# Mutating a minibinder against ribosomal protein bS6

The starting design is an 85-residue minibinder that lays a short strand and three helices against its target, the bacterial small ribosomal subunit protein bS6.

Target: MNFYENIAIIDPALSDEEIEAAAQKINDLIVKADGEVLKEDRWGRKKLAYELNRKTQGYYILYTFKAPSTCIKKLEDFYKIYDPVFKYMVIKLEKNQIAALMNELRKSAEPVAESVAEPVAEPVTEEAVESAEGV

Starting design: QAALIRGELTPEDLISFIFAAGSYVLDELGVEPESPEEVDEAFDRYPGSPREKRLYRQLRRLAEDAGVSEEEFEEGLRAYRRRRQ

The predicted pose of the binder on its target:
Amino acid sequence: MNFYENIAIIDPALSDEEIEAAAQKINDLIVKADGEVLKEDRWGRKKLAYELNRKTQGYYILYTFKAPSTCIKKLEDFYKIYDPVFKYMVIKLEKNQIAALMNELRKSAEPVAESVAEPVAEPVTEEAVESAEGV
Amino acid sequence: QAALIRGELTPEDLISFIFAAGSYVLDELGVEPESPEEVDEAFDRYPGSPREKRLYRQLRRLAEDAGVSEEEFEEGLRAYRRRRQ
């Protein structure tokens, strides 16, 4: 099992429904290849630095997933025949990058409100101060 | 090392991925960087989006390993700025 990031650039002229279908196909392919999608980020329509295939924009989706290496060949075979995705890159993460990713994912799952849920011995000091005022 | 596994990517393609990852930060700051160092400084200074910062740095390293020169990146930066106008 390896950790990967896949950036796919989808034809921005496609409808939102066609883009959703493309995203679902990629997700389903990963899961069917014994992978697990950890996060999907929709960057949306971004201007390209260079015009590619007469396009000035692309719809960007970032997948972060864990899968066996055989998943990558299946992604490649899919992208070869699936015209809506006109550029892609797949990156294999190394140990330090995986550690950074896991820390980032954990932090996203722990909203700011949980910082108040510390083991709560510290608020007791406020009561000690307040006792001096006779409330 | 993390490697590009698939995709026949030109220097132009790599540059477009870099600026896609960076577009949120560049737009929020309203900065028109004129050099690769100014782009890097903008990314270092932006307080949010640690994932986009990590990806930006990773993509810059992949571009260097693929032989994208600073001159090619500077040309890409100018092209990206023109597209935003």
């Amino acid at each position: 099992m390896n950790f990967y990031e896949n950036i796919a650039i989808i034809d921005p002229a496609l409808s939102d429904e066609e883009i959703e279908a493309a995203a679902q196909k990629i997700n389903d392919l990963i899961v069917k290849a014994d992978g697990e999608v950890l996060k999907e980020d929709r960057w949306g329509r971004k201007k390209l630095a260079y015009e590619l295939n007469r396009k000035t924009q692309g719809y960007y989706i970032l997948y972060t997933f864990k899968a066996p290496s055989t998943c990558i060949k299946k992604l490649e075979d899919f992208y070869k025949i699936y015209d809506p995705v006109f550029k892609y890159m797949v990156i294999k993460l190394e140990k330090n990058q995986i550690a950074a990713l896991m820390n980032e994912l954990r932090k996203s799952a722990e909203p700011v409100a949980e910082s108040v849920a510390e083991p709560v011995a510290e608020p007791v000091t406020e009561e000690a101060v307040e006792s001096a005022e006779g409330v | 090392q993390a490697a590009l596994i698939r995709g026949e990517l030109t220097p132009e393609d790599l540059i477009s991925f870099i600026f896609a990852a960076g577009s949120y930060v560049l737009d929020e700051l309203g900065v028109e960087p004129e050099s690769p160092e100014e782009v890097d400084e903008a990314f270092d200074r932006y307080p949010g989006s640690p994932r986009e910062k990590r990806l930006y740095r990773q993509l810059r390293r992949l571009a260097e390993d693929a032989g994208v020169s600073e001159e090619e990146f500077e040309e890409g930066l100018r092209a990206y700025r023109r597209r935003r106008q």

The binder's strand runs beside target M89 and V90, with binder R6 forming a salt bridge to target E76. On helix 1, binder F17 sits among target I7, I9, Y60 and M89. Helix 3 brings binder R51 and R54 to the target's acidic E5, D41 and E104, while helices 1 and 4 meet the target loop around A49 and Y50.

All structures here are modelled, and the effect of each mutation is inferred from the predicted interface rather than measured. Mutations are always in the binder. Each mutant is built from and compared with the reference, the best design so far.

## Mutant 1

What follows from E to M at position 12 together with A to L at position 79?

Prediction: Expected binding is about the same, so the starting design remains the reference. M12 keeps the contact with target Y50 and adds A49, while L79 only grazes A49. Binder D13 gains a hydrogen bond to target Y50 as binder G76 loses one, so gains and losses may cancel.

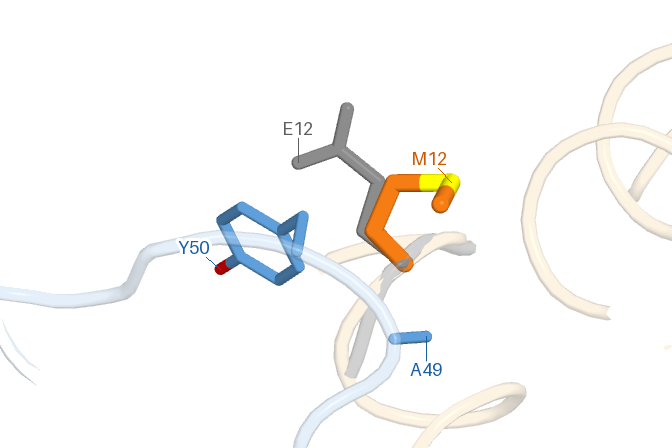
E to M at position 12 beside target A49 and Y50, with the old side chain gray, the new one orange and target residues blue. The close-ups each come from a single predicted structure, whose polar contacts are dashed; some don't hold up in repeat predictions, and the text doesn't count them.

## Mutant 2

How does Y to Q at position 24, in helix 1, fare?

Prediction: It outperforms the reference in silico and replaces it. Both side chains merely brush target K46. Elsewhere, binder L9 gains target K87 and binder L55 loses target L62. Glutamine may suit this peripheral site better than a bulky ring, but the contacts offer no clear explanation.

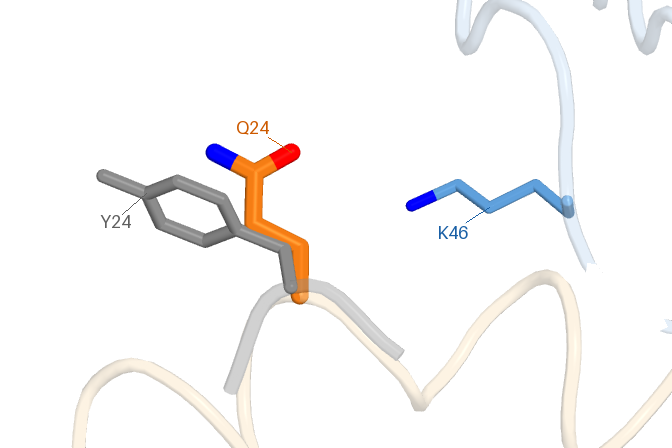
Y to Q at position 24, near target K46.

## Mutant 3

What does R to F at position 6, in the strand, do?

Prediction: The mutation is computed to be neutral and is not kept. Arginine's salt bridge to target E76 and hydrogen bond to Y88 disappear. Phenylalanine adds packing on target I72, L75, Y79 and V90, plus a backbone hydrogen bond with V90, which plausibly compensates.

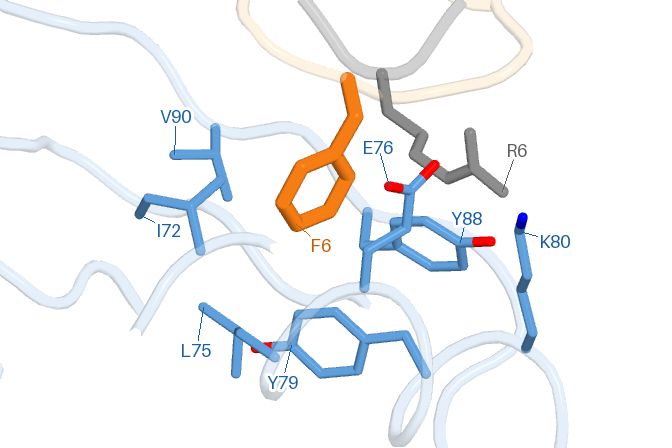
R to F at position 6, among target I72, L75, E76, Y79, Y88 and V90.

## Mutant 4

How does R to F at position 54, in helix 3, compare?

Prediction: By the model, this mutant is about as likely to bind as the reference, which stays. The salt bridges to target E5 and E104 give way to ring packing on target N96, Q97 and A100, apparently an even trade.

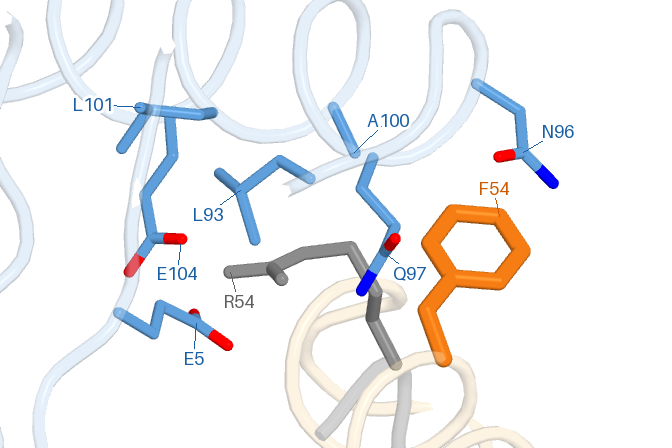
R to F at position 54, with target E5, N96, Q97, A100 and E104.

## Mutant 5

What happens with E to A at position 12 and L to K at position 62?

Prediction: The mutant is expected to be a weaker binder and is dropped. A12 still touches target Y50, and K62 still touches target I91. A charge beside that hydrophobic isoleucine could be costly, but the two mutations cannot be judged separately.

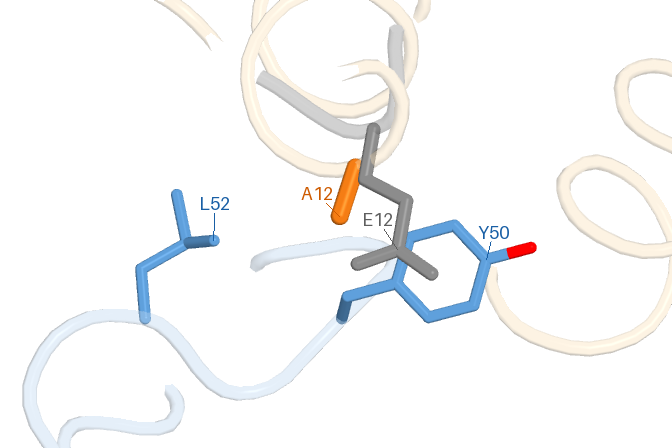
E to A at position 12, near target Y50 and L52.

## Mutant 6

What is the effect of R to P at position 51, in helix 3?

Prediction: It is computed to be unfavorable and is discarded. Arginine forms salt bridges with target E5, D41 and E104 and a hydrogen bond with T64. Short, uncharged proline hardly reaches this patch, and losing that polar network is the likely cost.

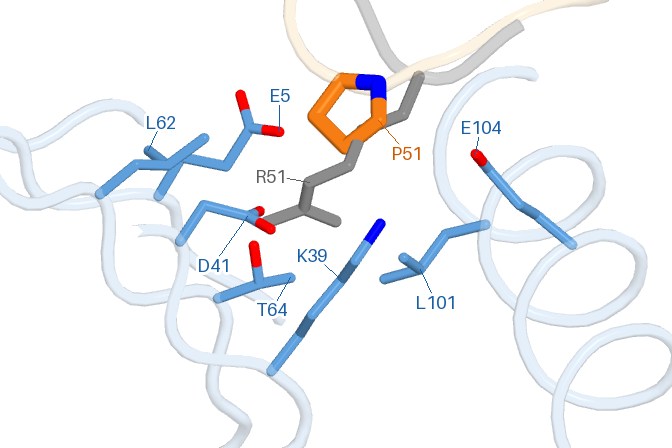
R to P at position 51, facing target E5, K39, D41, T64 and E104.

## Mutant 7

Does L to I at position 4, in the strand, matter?

Prediction: Predicted binding holds level, and the reference is unchanged. Either side chain makes only glancing contact with target V90. Binder L55 regains target L62, while binder L9 loses target K87.

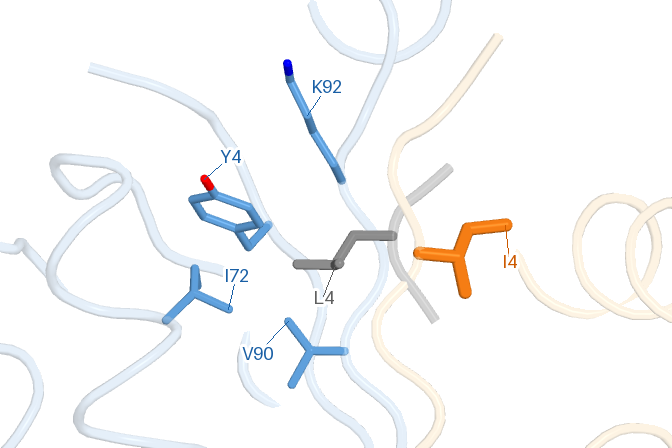
L to I at position 4, near target Y4, I72, V90 and K92.

## Mutant 8

What comes of R to A at position 54?

Prediction: This mutant underperforms in silico and is set aside. Alanine loses the salt bridges to target E5 and E104 and, unlike phenylalanine, offers no steady contact in return, which probably explains the difference. Binder L62 also loses its packing on target I91.

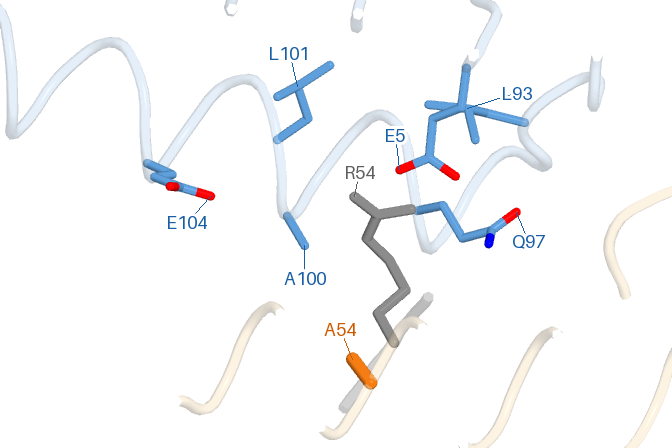
R to A at position 54, with target E5, Q97, A100 and E104.

## Mutant 9

How does S to N at position 16, in helix 1, affect the design?

Prediction: The mutant is predicted to bind more tightly and becomes the reference. Serine hydrogen bonds to the backbone of target Y50. Asparagine bonds to the backbone of both A49 and Y50, and packs on L48 and Y50. Its longer amide side chain seems well matched to the loop's exposed backbone.

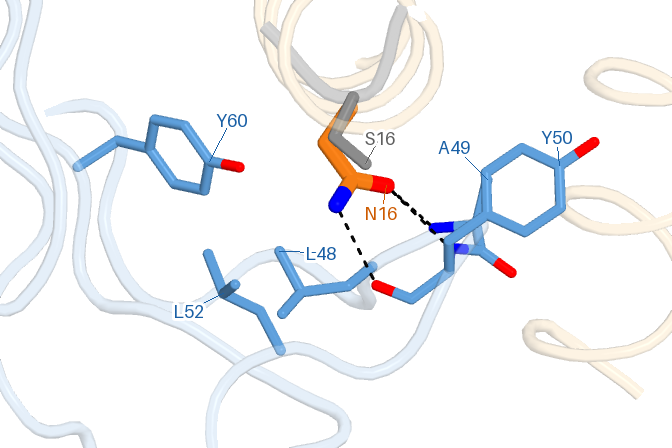
S to N at position 16, against target L48, A49 and Y50.

## Mutant 10

What about N to D at position 16 with Q to F at position 24?

Prediction: The pair is computed to be strongly unfavorable and is rejected. D16 keeps the hydrogen bonds to the target loop but packs on A49 in place of L48. Position 24 shifts from target W43 to K46. Partly burying a charge at 16 or restoring a ring at 24 could be responsible, though neither is isolated.

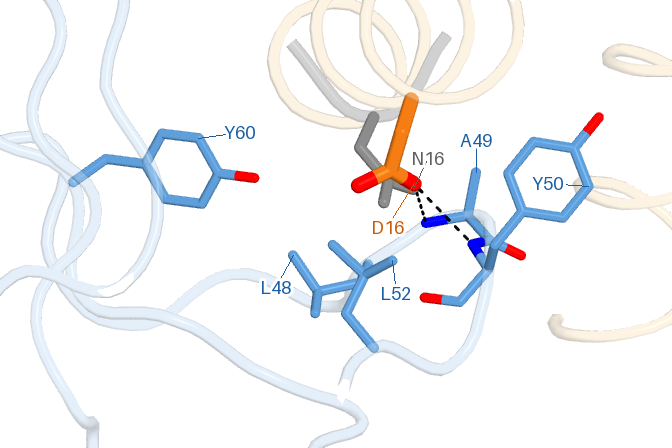
N to D at position 16, against target L48, A49 and Y50.

## Mutant 11

How does L to I at position 4 fare on the current reference?

Prediction: The mutant is more likely to bind, by the model, and takes over as the reference. Both residues pack on target M89. The gains lie elsewhere: binder A2 meets target Q97, binder E8 makes a backbone hydrogen bond to target K87, and binder R51 forms a salt bridge with target E104. Beta-branched isoleucine may steady the strand, but mutant 7 shows that any benefit depends on the surrounding sequence.

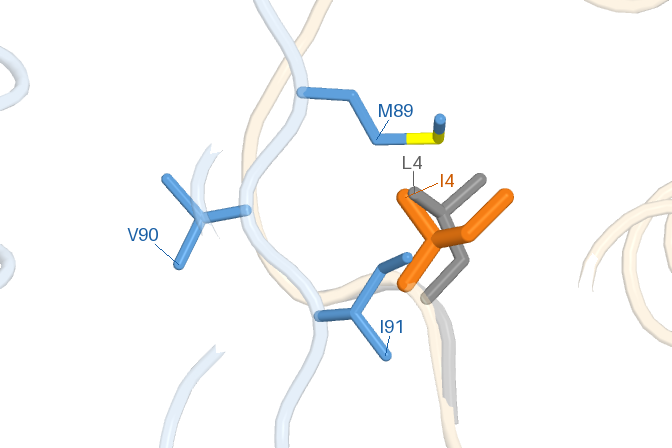
L to I at position 4, beside target M89, V90 and I91.

## Mutant 12

What results from I to V at position 5 plus A to L at position 79?

Prediction: Weaker binding is predicted, so neither mutation is kept. I5 packs on target Y4, I72, V90 and K92 and pairs with the V90 backbone, whereas V5 hardly touches the target. Binder A3 also loses its backbone bond to target K92. Position 79 still contacts target A49 and Y50. The strand appears to loosen, though either mutation could contribute.

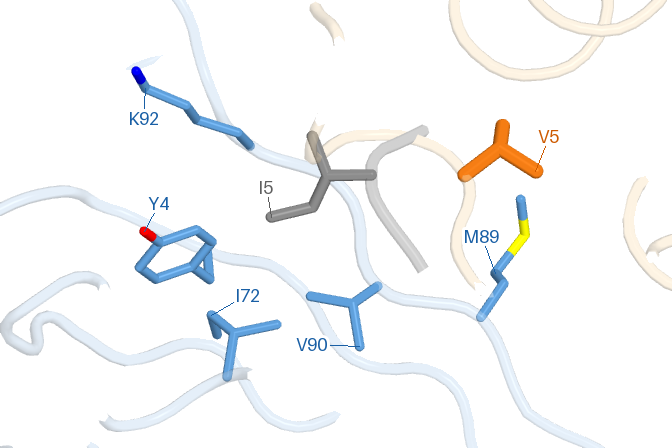
I to V at position 5, near target Y4, I72, M89, V90 and K92.

## Mutant 13

How do L to I at position 55 and Y to W at position 80 perform together?

Prediction: The mutant is expected to be a stronger binder, and both mutations enter the reference. I55, in helix 3, keeps target L62 and adds W43. W80, in helix 4, rests on target A49 as tyrosine does. Fuller hydrophobic packing may be the reason, but neither mutation can be credited alone.

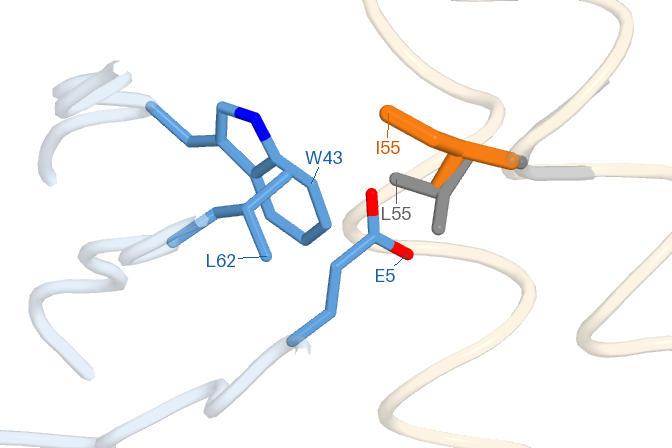
L to I at position 55, with target E5, W43 and L62.

## Mutant 14

What happens with R to Y at position 6 and V to I at position 25?

Prediction: By the model, this mutant is less likely to bind, and the reference stands. Y6 keeps the packing on target I72, E76 and V90 but loses the E76 salt bridge. The backbone bond to target K92 moves from binder A3 to I4, and binder A2 lets go of target Q97. Neither residue at 25 makes steady target contact.

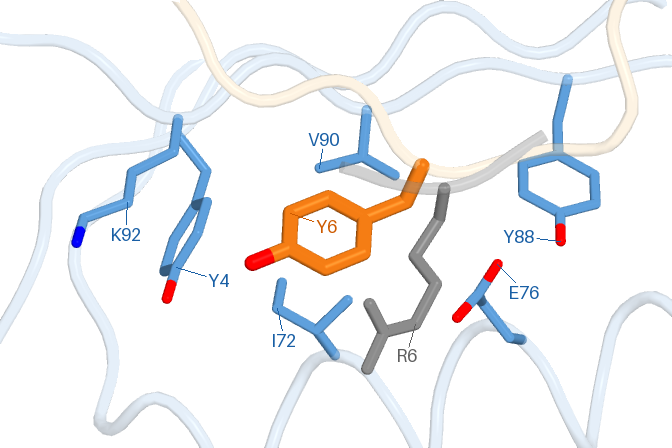
R to Y at position 6, among target I72, E76, Y88 and V90.

## Mutant 15

What does R to Y at position 6 do alone?

Prediction: It underperforms in silico and is dropped. The same contact changes appear, so tyrosine is enough to produce them. Phenylalanine gives up the salt bridge at no net cost on an earlier reference, but with new packing in exchange. Tyrosine adds no such packing here, and the altered strand pairing may also hurt.

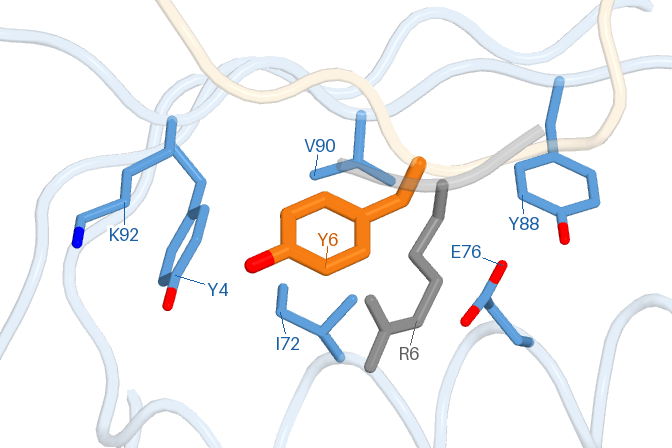
R to Y at position 6 as a single mutation, near target I72, E76 and V90.

## Mutant 16

What is the effect of E to R at position 8, in the loop after the strand?

Prediction: Predicted binding is essentially unchanged, as is the reference. E8 bonds to target K87 through its backbone, while R8 only skims that residue. The side chain's charge seems to matter little.

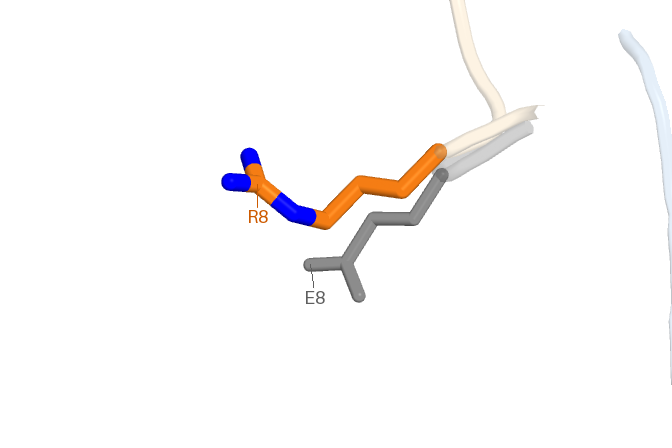
E to R at position 8, with no target residue close enough to draw.

## Mutant 17

How does I to V at position 5 fare alone?

Prediction: It performs on a par with the reference in silico and is not adopted. The smaller valine loses target Y4 and I72 but keeps V90, K92 and the backbone pairing. That pairing, absent in mutant 12, may matter more than the extra packing, although the two mutants have different references.

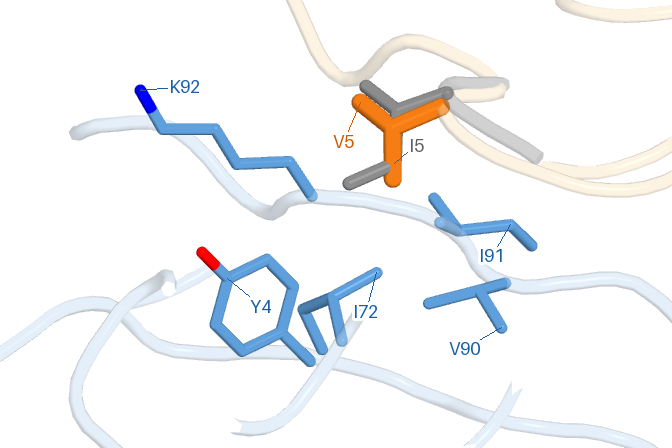
I to V at position 5, beside target Y4, I72, V90 and K92.

## Mutant 18

Does E to Q at position 12 make a difference?

Prediction: The mutation is computed to be neutral, so glutamate stays. The two similarly shaped side chains both pack on target Y50, suggesting that this contact needs no negative charge.

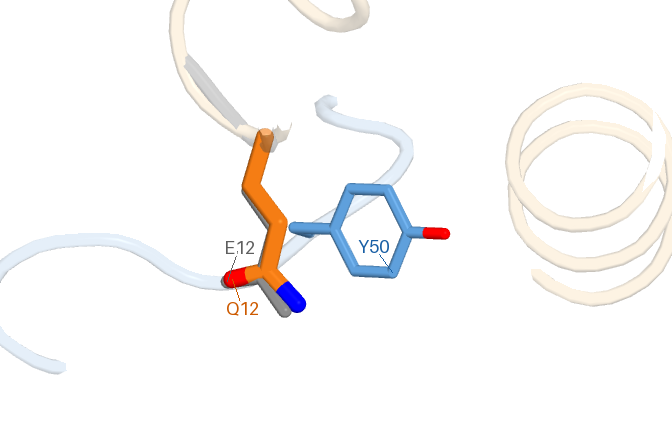
E to Q at position 12, beside target Y50.

## Mutant 19

What follows from R to Y at position 54?

Prediction: The mutant is predicted to bind more weakly and is not kept. Tyrosine gives up the salt bridges to target E5 and E104 and only brushes E5, L93 and Q97. Like alanine, and unlike phenylalanine on an earlier reference, it seems to find no compensating contact.

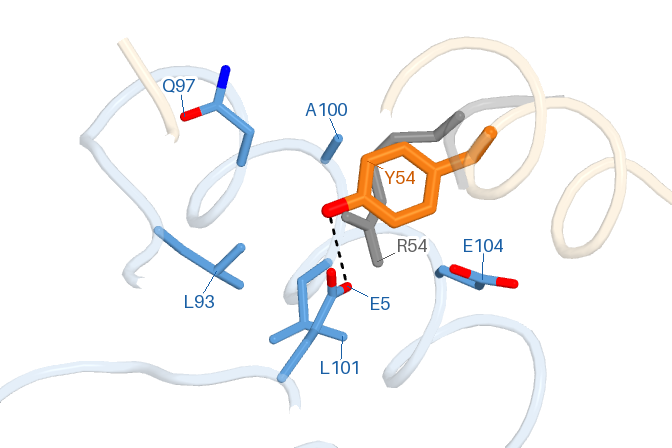
R to Y at position 54, with target E5, L93, Q97 and E104.

## The resulting design

The best design overall is mutant 13. It carries L to I at position 4, S to N at 16, Y to Q at 24, L to I at 55 and Y to W at 80. Its modelled interface is confident, and it is far more likely to bind than the starting design, by the model.

Final design: QAAIIRGELTPEDLINFIFAAGSQVLDELGVEPESPEEVDEAFDRYPGSPREKRIYRQLRRLAEDAGVSEEEFEEGLRAWRRRRQ

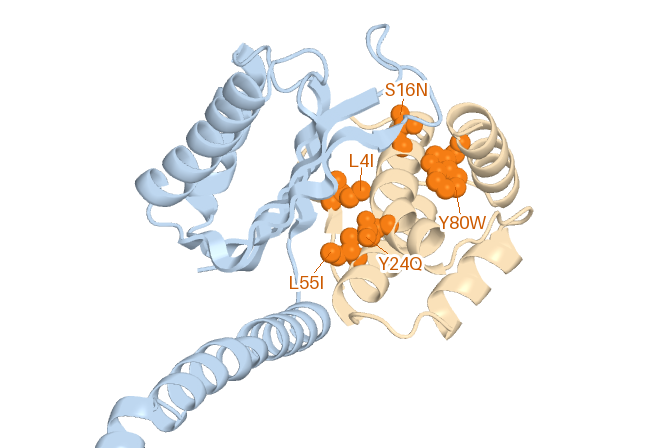
The final complex, with the target pale blue, the binder pale orange and side chains that differ from the start as orange spheres.

## What bS6 wants from a binder

The predictions favor a strand paired with the backbone of target V90 and K92, with isoleucine at binder position 4, isoleucine or valine at 5, and arginine at 6 reaching target E76. They favor asparagine at 16 for the backbone of target A49 and Y50, and glutamine over tyrosine at 24. Arginines at 51 and 54 suit the acidic patch of target E5, D41 and E104.

Hydrophobic side chains cover the face between these polar sites. Binder F17, never mutated, lies on target I7, I9, Y60 and M89, and binder L62 meets target I91. Binder I55, on target W43 and L62, and binder W80, on target A49, are favored as a pair. Charge appears dispensable at binder positions 8 and 12.

The predictions disfavor proline at 51, alanine or tyrosine at 54, and tyrosine at 6, all of which surrender salt bridges with little in return. They also disfavor binder A12 with K62, V5 with L79, and above all D16 with F24.